# Reshaping a minibinder against the PolC exonuclease domain

The starting design was a 72-residue minibinder against the exonuclease domain of PolC-type DNA polymerase III from Halalkalibacterium halodurans.

Target sequence: FVVFDVETTGLSAVYNKIIELAAVKVKNGEIIDRFERFADPHEPLTNTIIELTGITDDMLKGQPEVEQVLNEFHAFIGDAVLVAHNASFDMGFLNTGFQKMGLGEAKNPVIDTLELGRFLYPTLKNHRLNTLCKKFDIELVSHHRAIYDAEATGHLL

Starting design: QRTLSVRVYLRRDDGDRDYVIRATRYSDNTIIFVARRDDGSDREFVLDADGPITIAMVLRAFESIIEHLRRR

The two are predicted to dock like this:
């Protein structure tokens, strides 16, 4: 498994850019590898995004281009089963980037932990990542930092 | 919410294959997975646990099924 999460400048995979890409590789219930990269979007972040993610313009200045990050991530994922919470959002950004780079869309199997939570626990009030973490006593150390969300999702496994 | 589906593209020596794995919950302890191929054939897999089914159990079941399909 590769459990991943992205932070972006906005909600549109077409108009907005990835600013953080984080993942953990899980095998036999253990995290065996990690991926964490910031990407410099070459544009200022909105106050809304800064407040939501805790990522600032200074953190992104001088970081690699999104294309470099995505090229490295493409190699990292290989043919692994991909896991993400609300996965259509994250896959939209990945595949938009991969297609722009001429790599084509990822063909990896994708499991969405939001859908999985709804499937297994339909009586919960919601299936946000923090609700699932509370149910299973998993510490969530960040709100919307991709590395912390990827690690929290990996610990649900 | 009553079912969960995962699409699997496989690249194989004899041609690519397209599966949809549908998980259906039959009880608190039993989930049945049906892997249906693009030619209409299917394979059934059963998760029958001693206690409540967890997220980890379902993910491991998907992983095992996908690996089985990749090999044969």
């Amino acid at each position: 498994f590769v459990v991943f999460d992205v932070e972006t400048t906005g909600l549109s995979a077409v108009y907005n850019k990835i600013i953080e890409l984080a993942a953990v590789k899980v095998k036999n219930g253990e995290i065996i590898d990690r991926f964490e990269r910031f990407a410099d979007p070459h544009e200022p972040l909105t106050n809304t995004i800064i407040e939501l993610t805790g990522i600032t313009d200074d953190m992104l200045k001088g970081q690699p281009e999104v294309e470099q990050v995505l090229n490295e991530f493409h190699a990292f994922i290989g043919d692994a089963v991909l896991v993400a919470h609300n996965a259509s959002f994250d896959m939209g950004f990945l595949n938009t980037g991969f297609q722009k780079m001429g790599l084509g869309e990822a063909k990896n199997p994708v499991i969405d932990t939001l859908e999985l939570g709804r499937f297994l626990y339909p009586t919960l009030k919601n299936h946000r990542l923090n609700t699932l973490c509370k149910k299973f006593d998993i510490e969530l150390v960040s709100h919307h930092r991709a590395i912390y969300d990827a690690e929290a999702t990996g610990h649900l496994l | 919410q009553r079912t969960l589906s995962v699409r699997v593209y496989l690249r194989r020596d004899d041609g690519d294959r397209d599966y949809v794995i549908r998980a259906t919950r039959y009880s608190d302890n039993t989930i049945i997975f049906v892997a249906r191929r693009d030619d209409g054939s299917d394979r059934e897999f059963v998760l029958d646990a001693d206690g409540p089914i967890t997220i980890a159990m379902v993910l491991r079941a998907f992983e095992s099924i996908i690996e089985h399909l990749r090999r044969r």

The binder met a largely hydrophobic surface with its strands and helix. From the strands, Leu4, Ala23, Arg25 and Ile31 gathered around target Phe119. Along the helix, Ile55, Val58, Leu59 and Phe62 covered a patch including target Phe1, Ile111, Leu116 and Leu120, while Ile66 and Arg70 reached target Pro109 and Asp79, respectively. All structures and changes in binding reported here were predicted, not measured.

## 1. Ile66 to Asp, Arg70 to His

Owing to Ile66 to Asp and Arg70 to His, the predicted complex weakened greatly. Ile66 had rested on target Pro109, and Arg70 had hydrogen-bonded to the backbone of target Asp79. The variant could not be placed reliably, perhaps because aspartate put a charge on a nonpolar contact. The starting design remained the current lead.

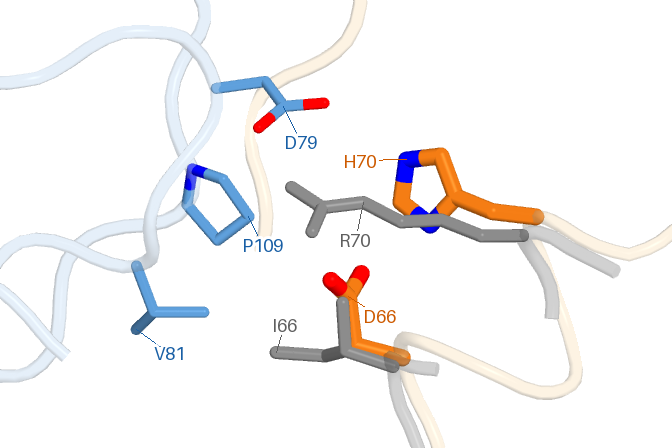
Ile66 to Asp and Arg70 to His near target Asp79, Val81 and Pro109, with old side chains gray, new ones orange and target residues blue. Dashes in these pictures mark polar contacts in a single prediction; the text counts only contacts that most of the models share.

## 2. Arg25 to Met, Ile53 to Tyr, Glu63 to Leu

In this binder, Arg25 to Met, Ile53 to Tyr and Glu63 to Leu boosted predicted binding. Met25 stayed against target Phe119 but gave up arginine's hydrogen bond. Loop residue Tyr53 settled on target Leu120 and made a backbone hydrogen bond to target Tyr121, both of which isoleucine had only grazed. Leu63 added target Val81, and binder Arg2 engaged target Phe119 and Pro122. No replacement could be credited alone, and all were carried forward.

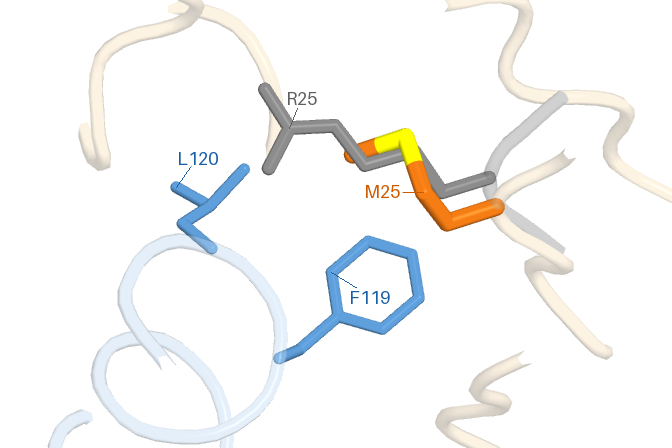
Arg25 to Met beside target Phe119 and Leu120.

## 3. Leu4 to Trp, Leu59 to Asn

Leu4 to Trp with Leu59 to Asn, compared with the current lead, was predicted to reduce affinity sharply. Trp4 added target Ile111 and Asn59 kept leucine's neighbours, but binder Tyr53 and Ile55 lost their packing against target Leu120. Burying a polar amide among target Phe1, Ile111 and Leu157 was plausibly costly, as tryptophan's bulk may have been. Neither was kept.

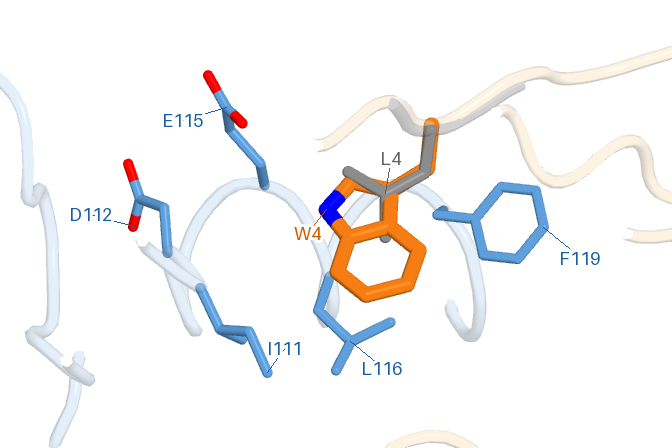
Leu4 to Trp among target Ile111, Glu115, Leu116 and Phe119.

## 4. Arg2 to His, Leu63 to Asp

For the Arg2 to His and Leu63 to Asp variant, the modelled interface bound worse. Arg2 had lain against target Phe119 and Pro122 and hydrogen-bonded to the former's backbone, whereas His2 only brushed the phenylalanine. The short, charged Asp63 retained target Phe1 but lost target Val81. Either loss could have mattered, and the lead stood.

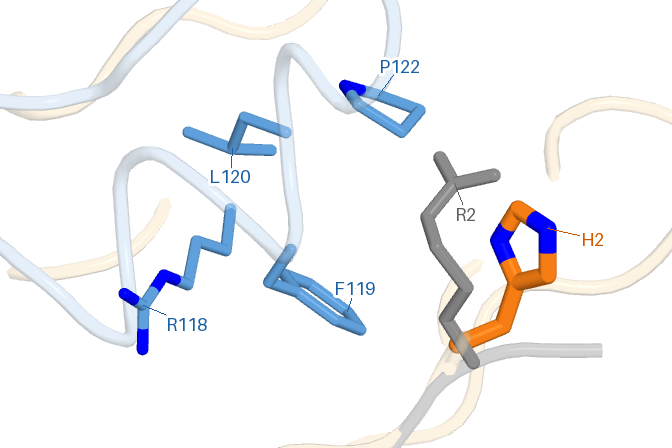
Arg2 to His near target Phe119 and Pro122.

## 5. Tyr9 to Phe, Leu59 to Ile, Leu63 to Glu

With Tyr9 to Phe, Leu59 to Ile and Leu63 to Glu, the computed complex strengthened. Phe9 lay against target Lys107, as tyrosine had. Ile59 kept target Phe1 and Ile111 and traded target Leu157 for Val83 and Leu116, suggesting that its branching suited this hydrophobic patch. The restored Glu63 hydrogen-bonded to the backbone of target Phe1. Together they made the new lead.

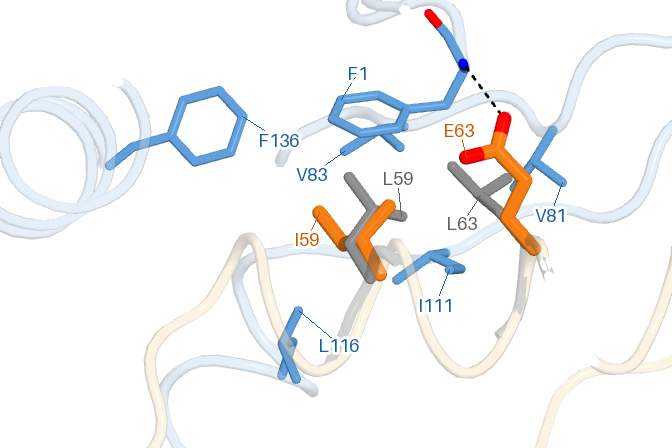
Leu59 to Ile and Leu63 to Glu near target Phe1, Val83, Ile111 and Leu116, with the old binder laid onto the new pose.

## 6. Arg2 to Asn, Leu4 to Phe, Val46 to Thr

In this binder, Arg2 to Asn, Leu4 to Phe and Val46 to Thr did not appreciably alter predicted binding. Asn2 preserved the hydrogen bond to target Phe119 but lost target Pro122. Phe4 added target Ile111, while binder Ile55 left target Leu116 and Leu132, so gains and losses may have cancelled. Position 46 stayed outside the interface, and nothing was adopted.

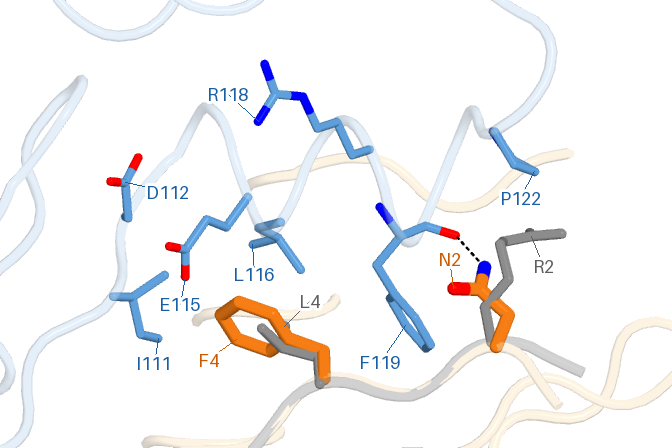
Leu4 to Phe and Arg2 to Asn near target Ile111, Phe119 and Pro122.

## 7. Glu63 to Met, Ser64 to Leu, Arg71 to Asn

Glu63 to Met, Ser64 to Leu and Arg71 to Asn were predicted to roughly preserve the current lead's affinity. Met63 exchanged the hydrogen bond to target Phe1 for nonpolar contact with target Val81, possibly an even trade. Helix positions 64 and 71 had no lasting target contact before or after. The lead was unchanged.

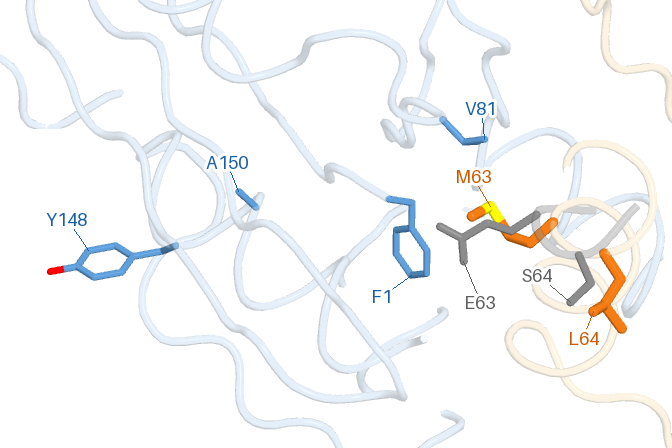
Glu63 to Met and Ser64 to Leu, shown with target Phe1 and Val81.

## 8. Phe45 to Tyr, Ile59 to Trp, Arg70 to Trp

The variant with Phe45 to Tyr, Ile59 to Trp and Arg70 to Trp was modelled to bind far worse and was dropped. No dependable bound arrangement emerged. Tryptophan may have been too large for Ile59's place among target Phe1, Val83, Ile111 and Leu116, though the arginine that bonded to target Asp79 was also gone. Phe45 had lain outside the interface.

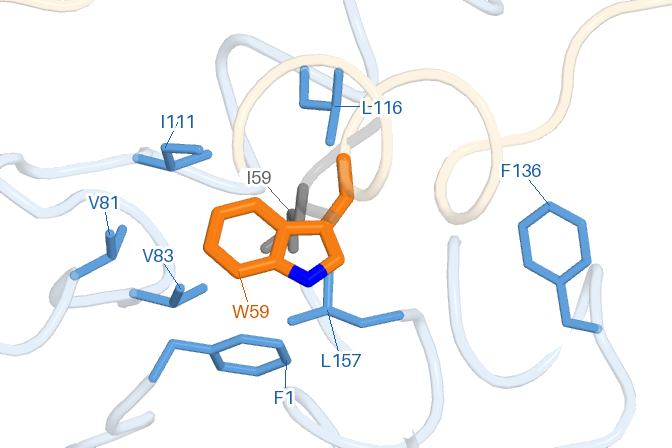
Ile59 to Trp among target Phe1, Val83, Ile111 and Leu116.

## 9. Val6 to Phe, Val46 to His, Arg60 to Thr

Owing to Val6 to Phe, Val46 to His and Arg60 to Thr, the predicted complex became much weaker. Val6 had touched target Pro109, whereas Phe6 met target Ile111, and the binder shifted, drawing Leu4 off target Glu115 and Ile55 off target Leu132. The ring may have displaced the first strand, although positions 46 and 60, without steady target contacts, could have acted through the fold. The lead stood.

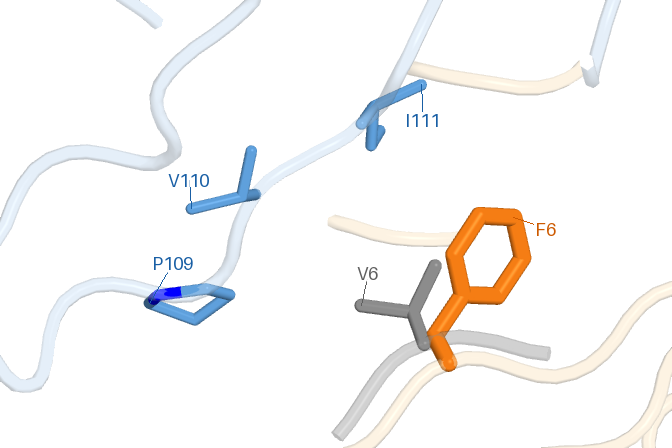
Val6 to Phe beside target Pro109, Val110 and Ile111.

## 10. Leu4 to Phe, Met25 to Lys

In this binder, Leu4 to Phe and Met25 to Lys left computed binding about the same. Phe4 again reached target Ile111. Lys25 lay along target Phe119 and hydrogen-bonded to the backbone of target Leu120, as the original arginine had. Perhaps offsetting this, binder Arg2 lost target Pro122 and binder Ile55 lost target Leu116. Neither replacement was retained.

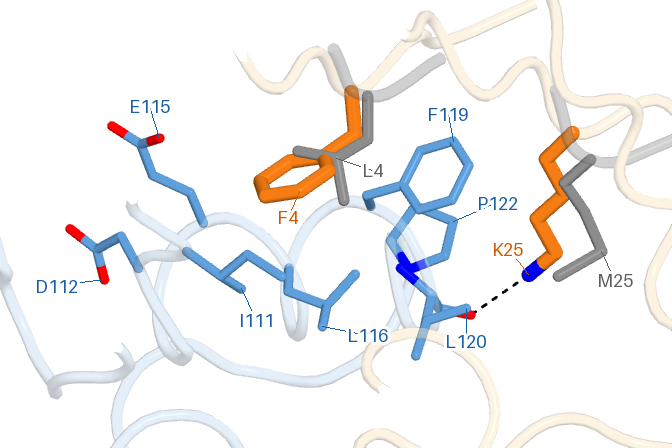
Leu4 to Phe and Met25 to Lys near target Ile111, Phe119 and Leu120.

## 11. Ile55 to Lys, Ala61 to Tyr, His68 to Ile

Compared with the current lead, Ile55 to Lys, Ala61 to Tyr and His68 to Ile were predicted to leave affinity similar. In a shifted pose, Lys55 kept target Leu116 and swapped target Leu132 and Phe136 for Leu120 and Leu157. Its long hydrocarbon stem probably stood in for isoleucine. Positions 61 and 68 stayed clear of the target, and nothing was carried forward.

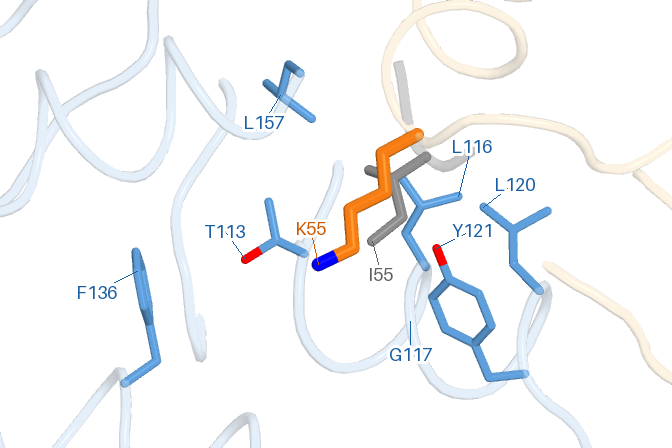
Ile55 to Lys among target Leu116, Leu120, Phe136 and Leu157.

## 12. Met25 to Ile, Val46 to Ser

For the Met25 to Ile and Val46 to Ser variant, the modelled interface bound worse. Ile25 still touched target Phe119 and Ser46 made no steady target contact, so their contacts offered little explanation. Serine may have destabilized its strand, or the stiffer isoleucine may have fitted the target's ring less well. Both were discarded.

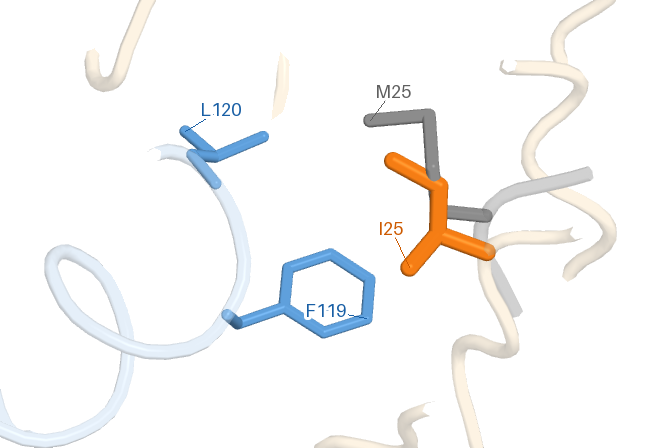
Met25 to Ile beside target Phe119 and Leu120.

## 13. Leu4 to Phe, Ala23 to Phe, Arg70 to Asn

After Leu4 to Phe, Ala23 to Phe and Arg70 to Asn, the predicted complex held about as well as before. Both new rings met target Phe119, as their predecessors had. Asn70 lost target Asp79, while binder Phe62 gained target Val81 and Pro109. The Arg70 hydrogen bond thus appeared dispensable in this setting. The lead did not change.

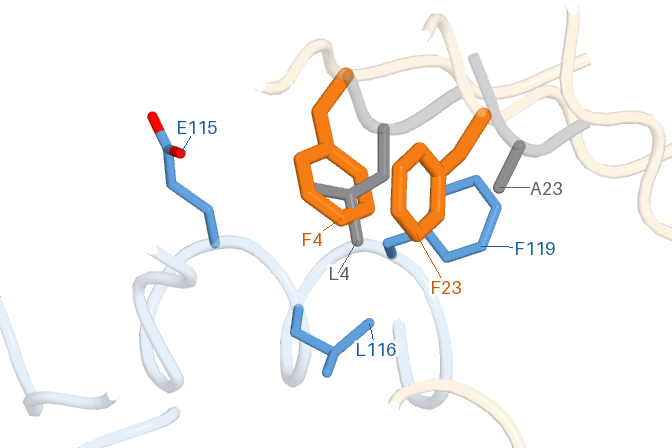
Leu4 to Phe and Ala23 to Phe near target Glu115, Leu116 and Phe119.

## 14. Ile55 to Met, Ala56 to Leu

In this binder, Ile55 to Met and Ala56 to Leu boosted predicted binding. Met55 kept target Leu116 and Leu132, left target Phe136, and reached target Leu120, Tyr121, Leu156 and Leu157. Where alanine had made no steady contact, Leu56 met target Phe1, Gly29 and Leu157. The longer nonpolar side chains probably covered this leucine-rich surface more fully, and the pair entered the lead.

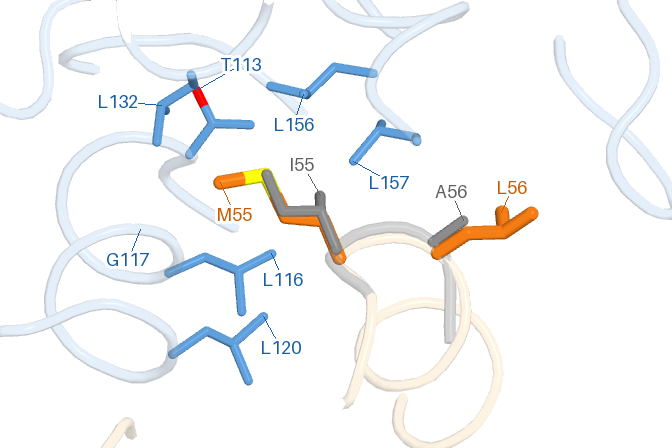
Ile55 to Met and Ala56 to Leu among target Leu116, Leu120, Leu132, Leu156 and Leu157.

## 15. Leu4 to Tyr, Val8 to Ile

Leu4 to Tyr and Val8 to Ile, compared with the current lead, were predicted to roughly preserve affinity. Tyr4 gained a hydrogen bond to the backbone of target Asp112 but lost target Leu116, perhaps balancing a polar gain against a hydrophobic loss. Ile8 sat on target Pro109 just as valine had. Neither was kept.

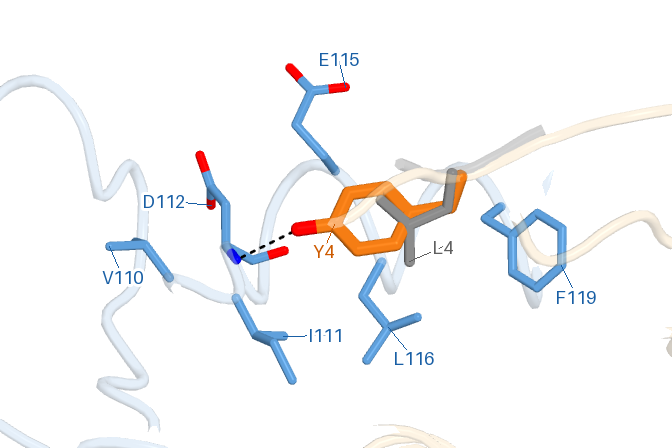
Leu4 to Tyr near target Asp112, Glu115, Leu116 and Phe119.

## 16. Met25 to Lys, Arg60 to Glu

For the Met25 to Lys and Arg60 to Glu variant, the computed interface bound much as before. Lys25 again hydrogen-bonded to the backbone of target Leu120. On the helix, Glu60 gave up arginine's bond to the backbone of target Asn28 and only skimmed that loop. The effects may have cancelled, and the lead stood.

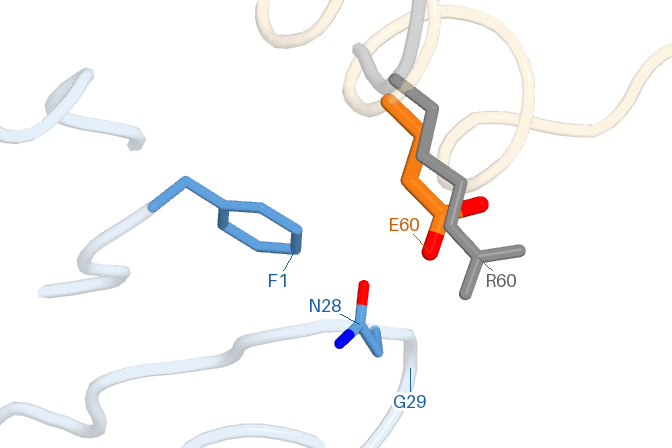
Arg60 to Glu near target Phe1, Asn28 and Gly29.

## 17. Val8 to Met, Tyr53 to Leu

Owing to Val8 to Met and Tyr53 to Leu, the predicted complex strengthened slightly. Met8 made only faint contact with target Pro109, and Leu53 lost the backbone hydrogen bond to target Tyr121. Binder Met25 gained target Leu120, but the contacts did not clearly explain the small improvement. Both replacements were carried forward.

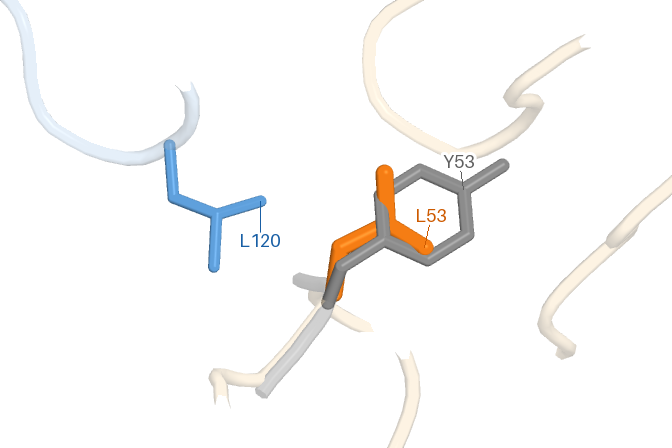
Tyr53 to Leu beside target Leu120.

## 18. Thr24 to Arg, Arg60 to Glu

In this binder, Thr24 to Arg and Arg60 to Glu made little difference to predicted binding. Strand position 24 merely grazed target Phe119 with either side chain. Glu60 turned a glancing contact into a hydrogen bond to the backbone of target Gly29, possibly offset by binder Met55 losing target Tyr121 and Leu132. Neither was adopted.

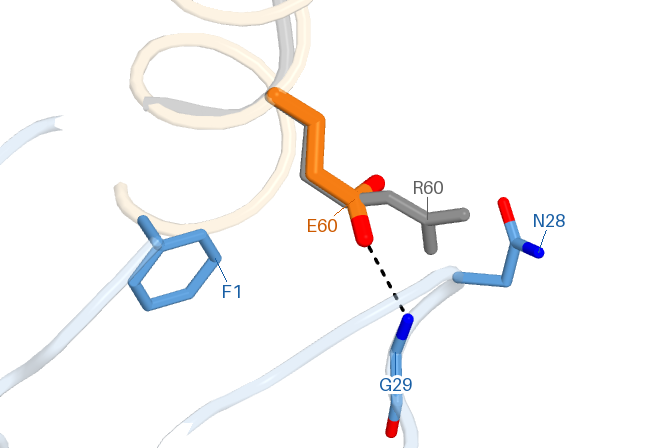
Arg60 to Glu beside target Phe1, Asn28 and Gly29.

## The final design and what the target wants

The best design was the lead from step 17, predicted to bind far better than the start through a confidently modelled interface. It carried Val8 to Met, Tyr9 to Phe, Arg25 to Met, Ile53 to Leu, Ile55 to Met, Ala56 to Leu and Leu59 to Ile.

Final design: QRTLSVRMFLRRDDGDRDYVIRATMYSDNTIIFVARRDDGSDREFVLDADGPLTMLMVIRAFESIIEHLRRR

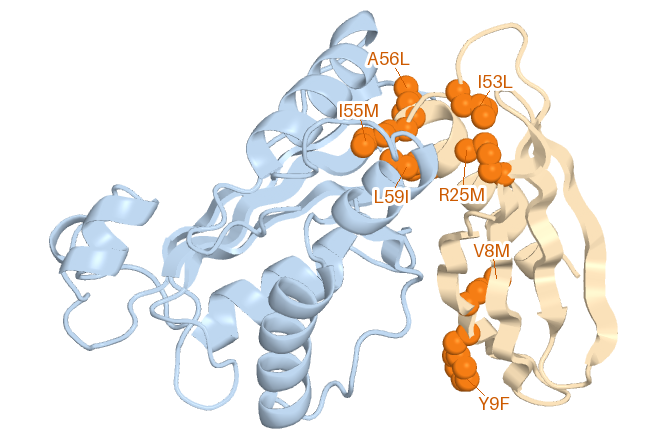
The whole final complex, with the target pale blue, the binder pale orange and side chains that differ from the start as orange spheres.

The predictions favored medium-sized nonpolar side chains along the binder's helix: methionine at 55 against target Leu116, Leu120, Tyr121 and Leu132, leucine at 56 against target Phe1, and isoleucine at 59 against target Phe1, Val83, Ile111 and Leu116. Binder Val58, Phe62 and Ile66 completed that face. Around target Phe119, they favored binder Leu4, a long flexible residue such as methionine or lysine at 25, and a residue at 2 that hydrogen-bonds to the target backbone, as arginine and asparagine did. Glutamate or methionine served at binder position 63, while phenylalanine or tyrosine at 4 and new hydrogen bonds from 25 or 60 brought no evident gain.

Because replacements always came in groups, the cautions are inferences. The predictions most strongly disfavored variants that put polar residues on the binder's hydrophobic face (Asn59, Asp66) or large rings in place of its compact side chains (Trp4, Phe6, Trp59). Less severely, they disfavored His2 with Asp63 and Ile25 with Ser46. Overall, they favored fuller hydrophobic coverage by side chains sized to the available space.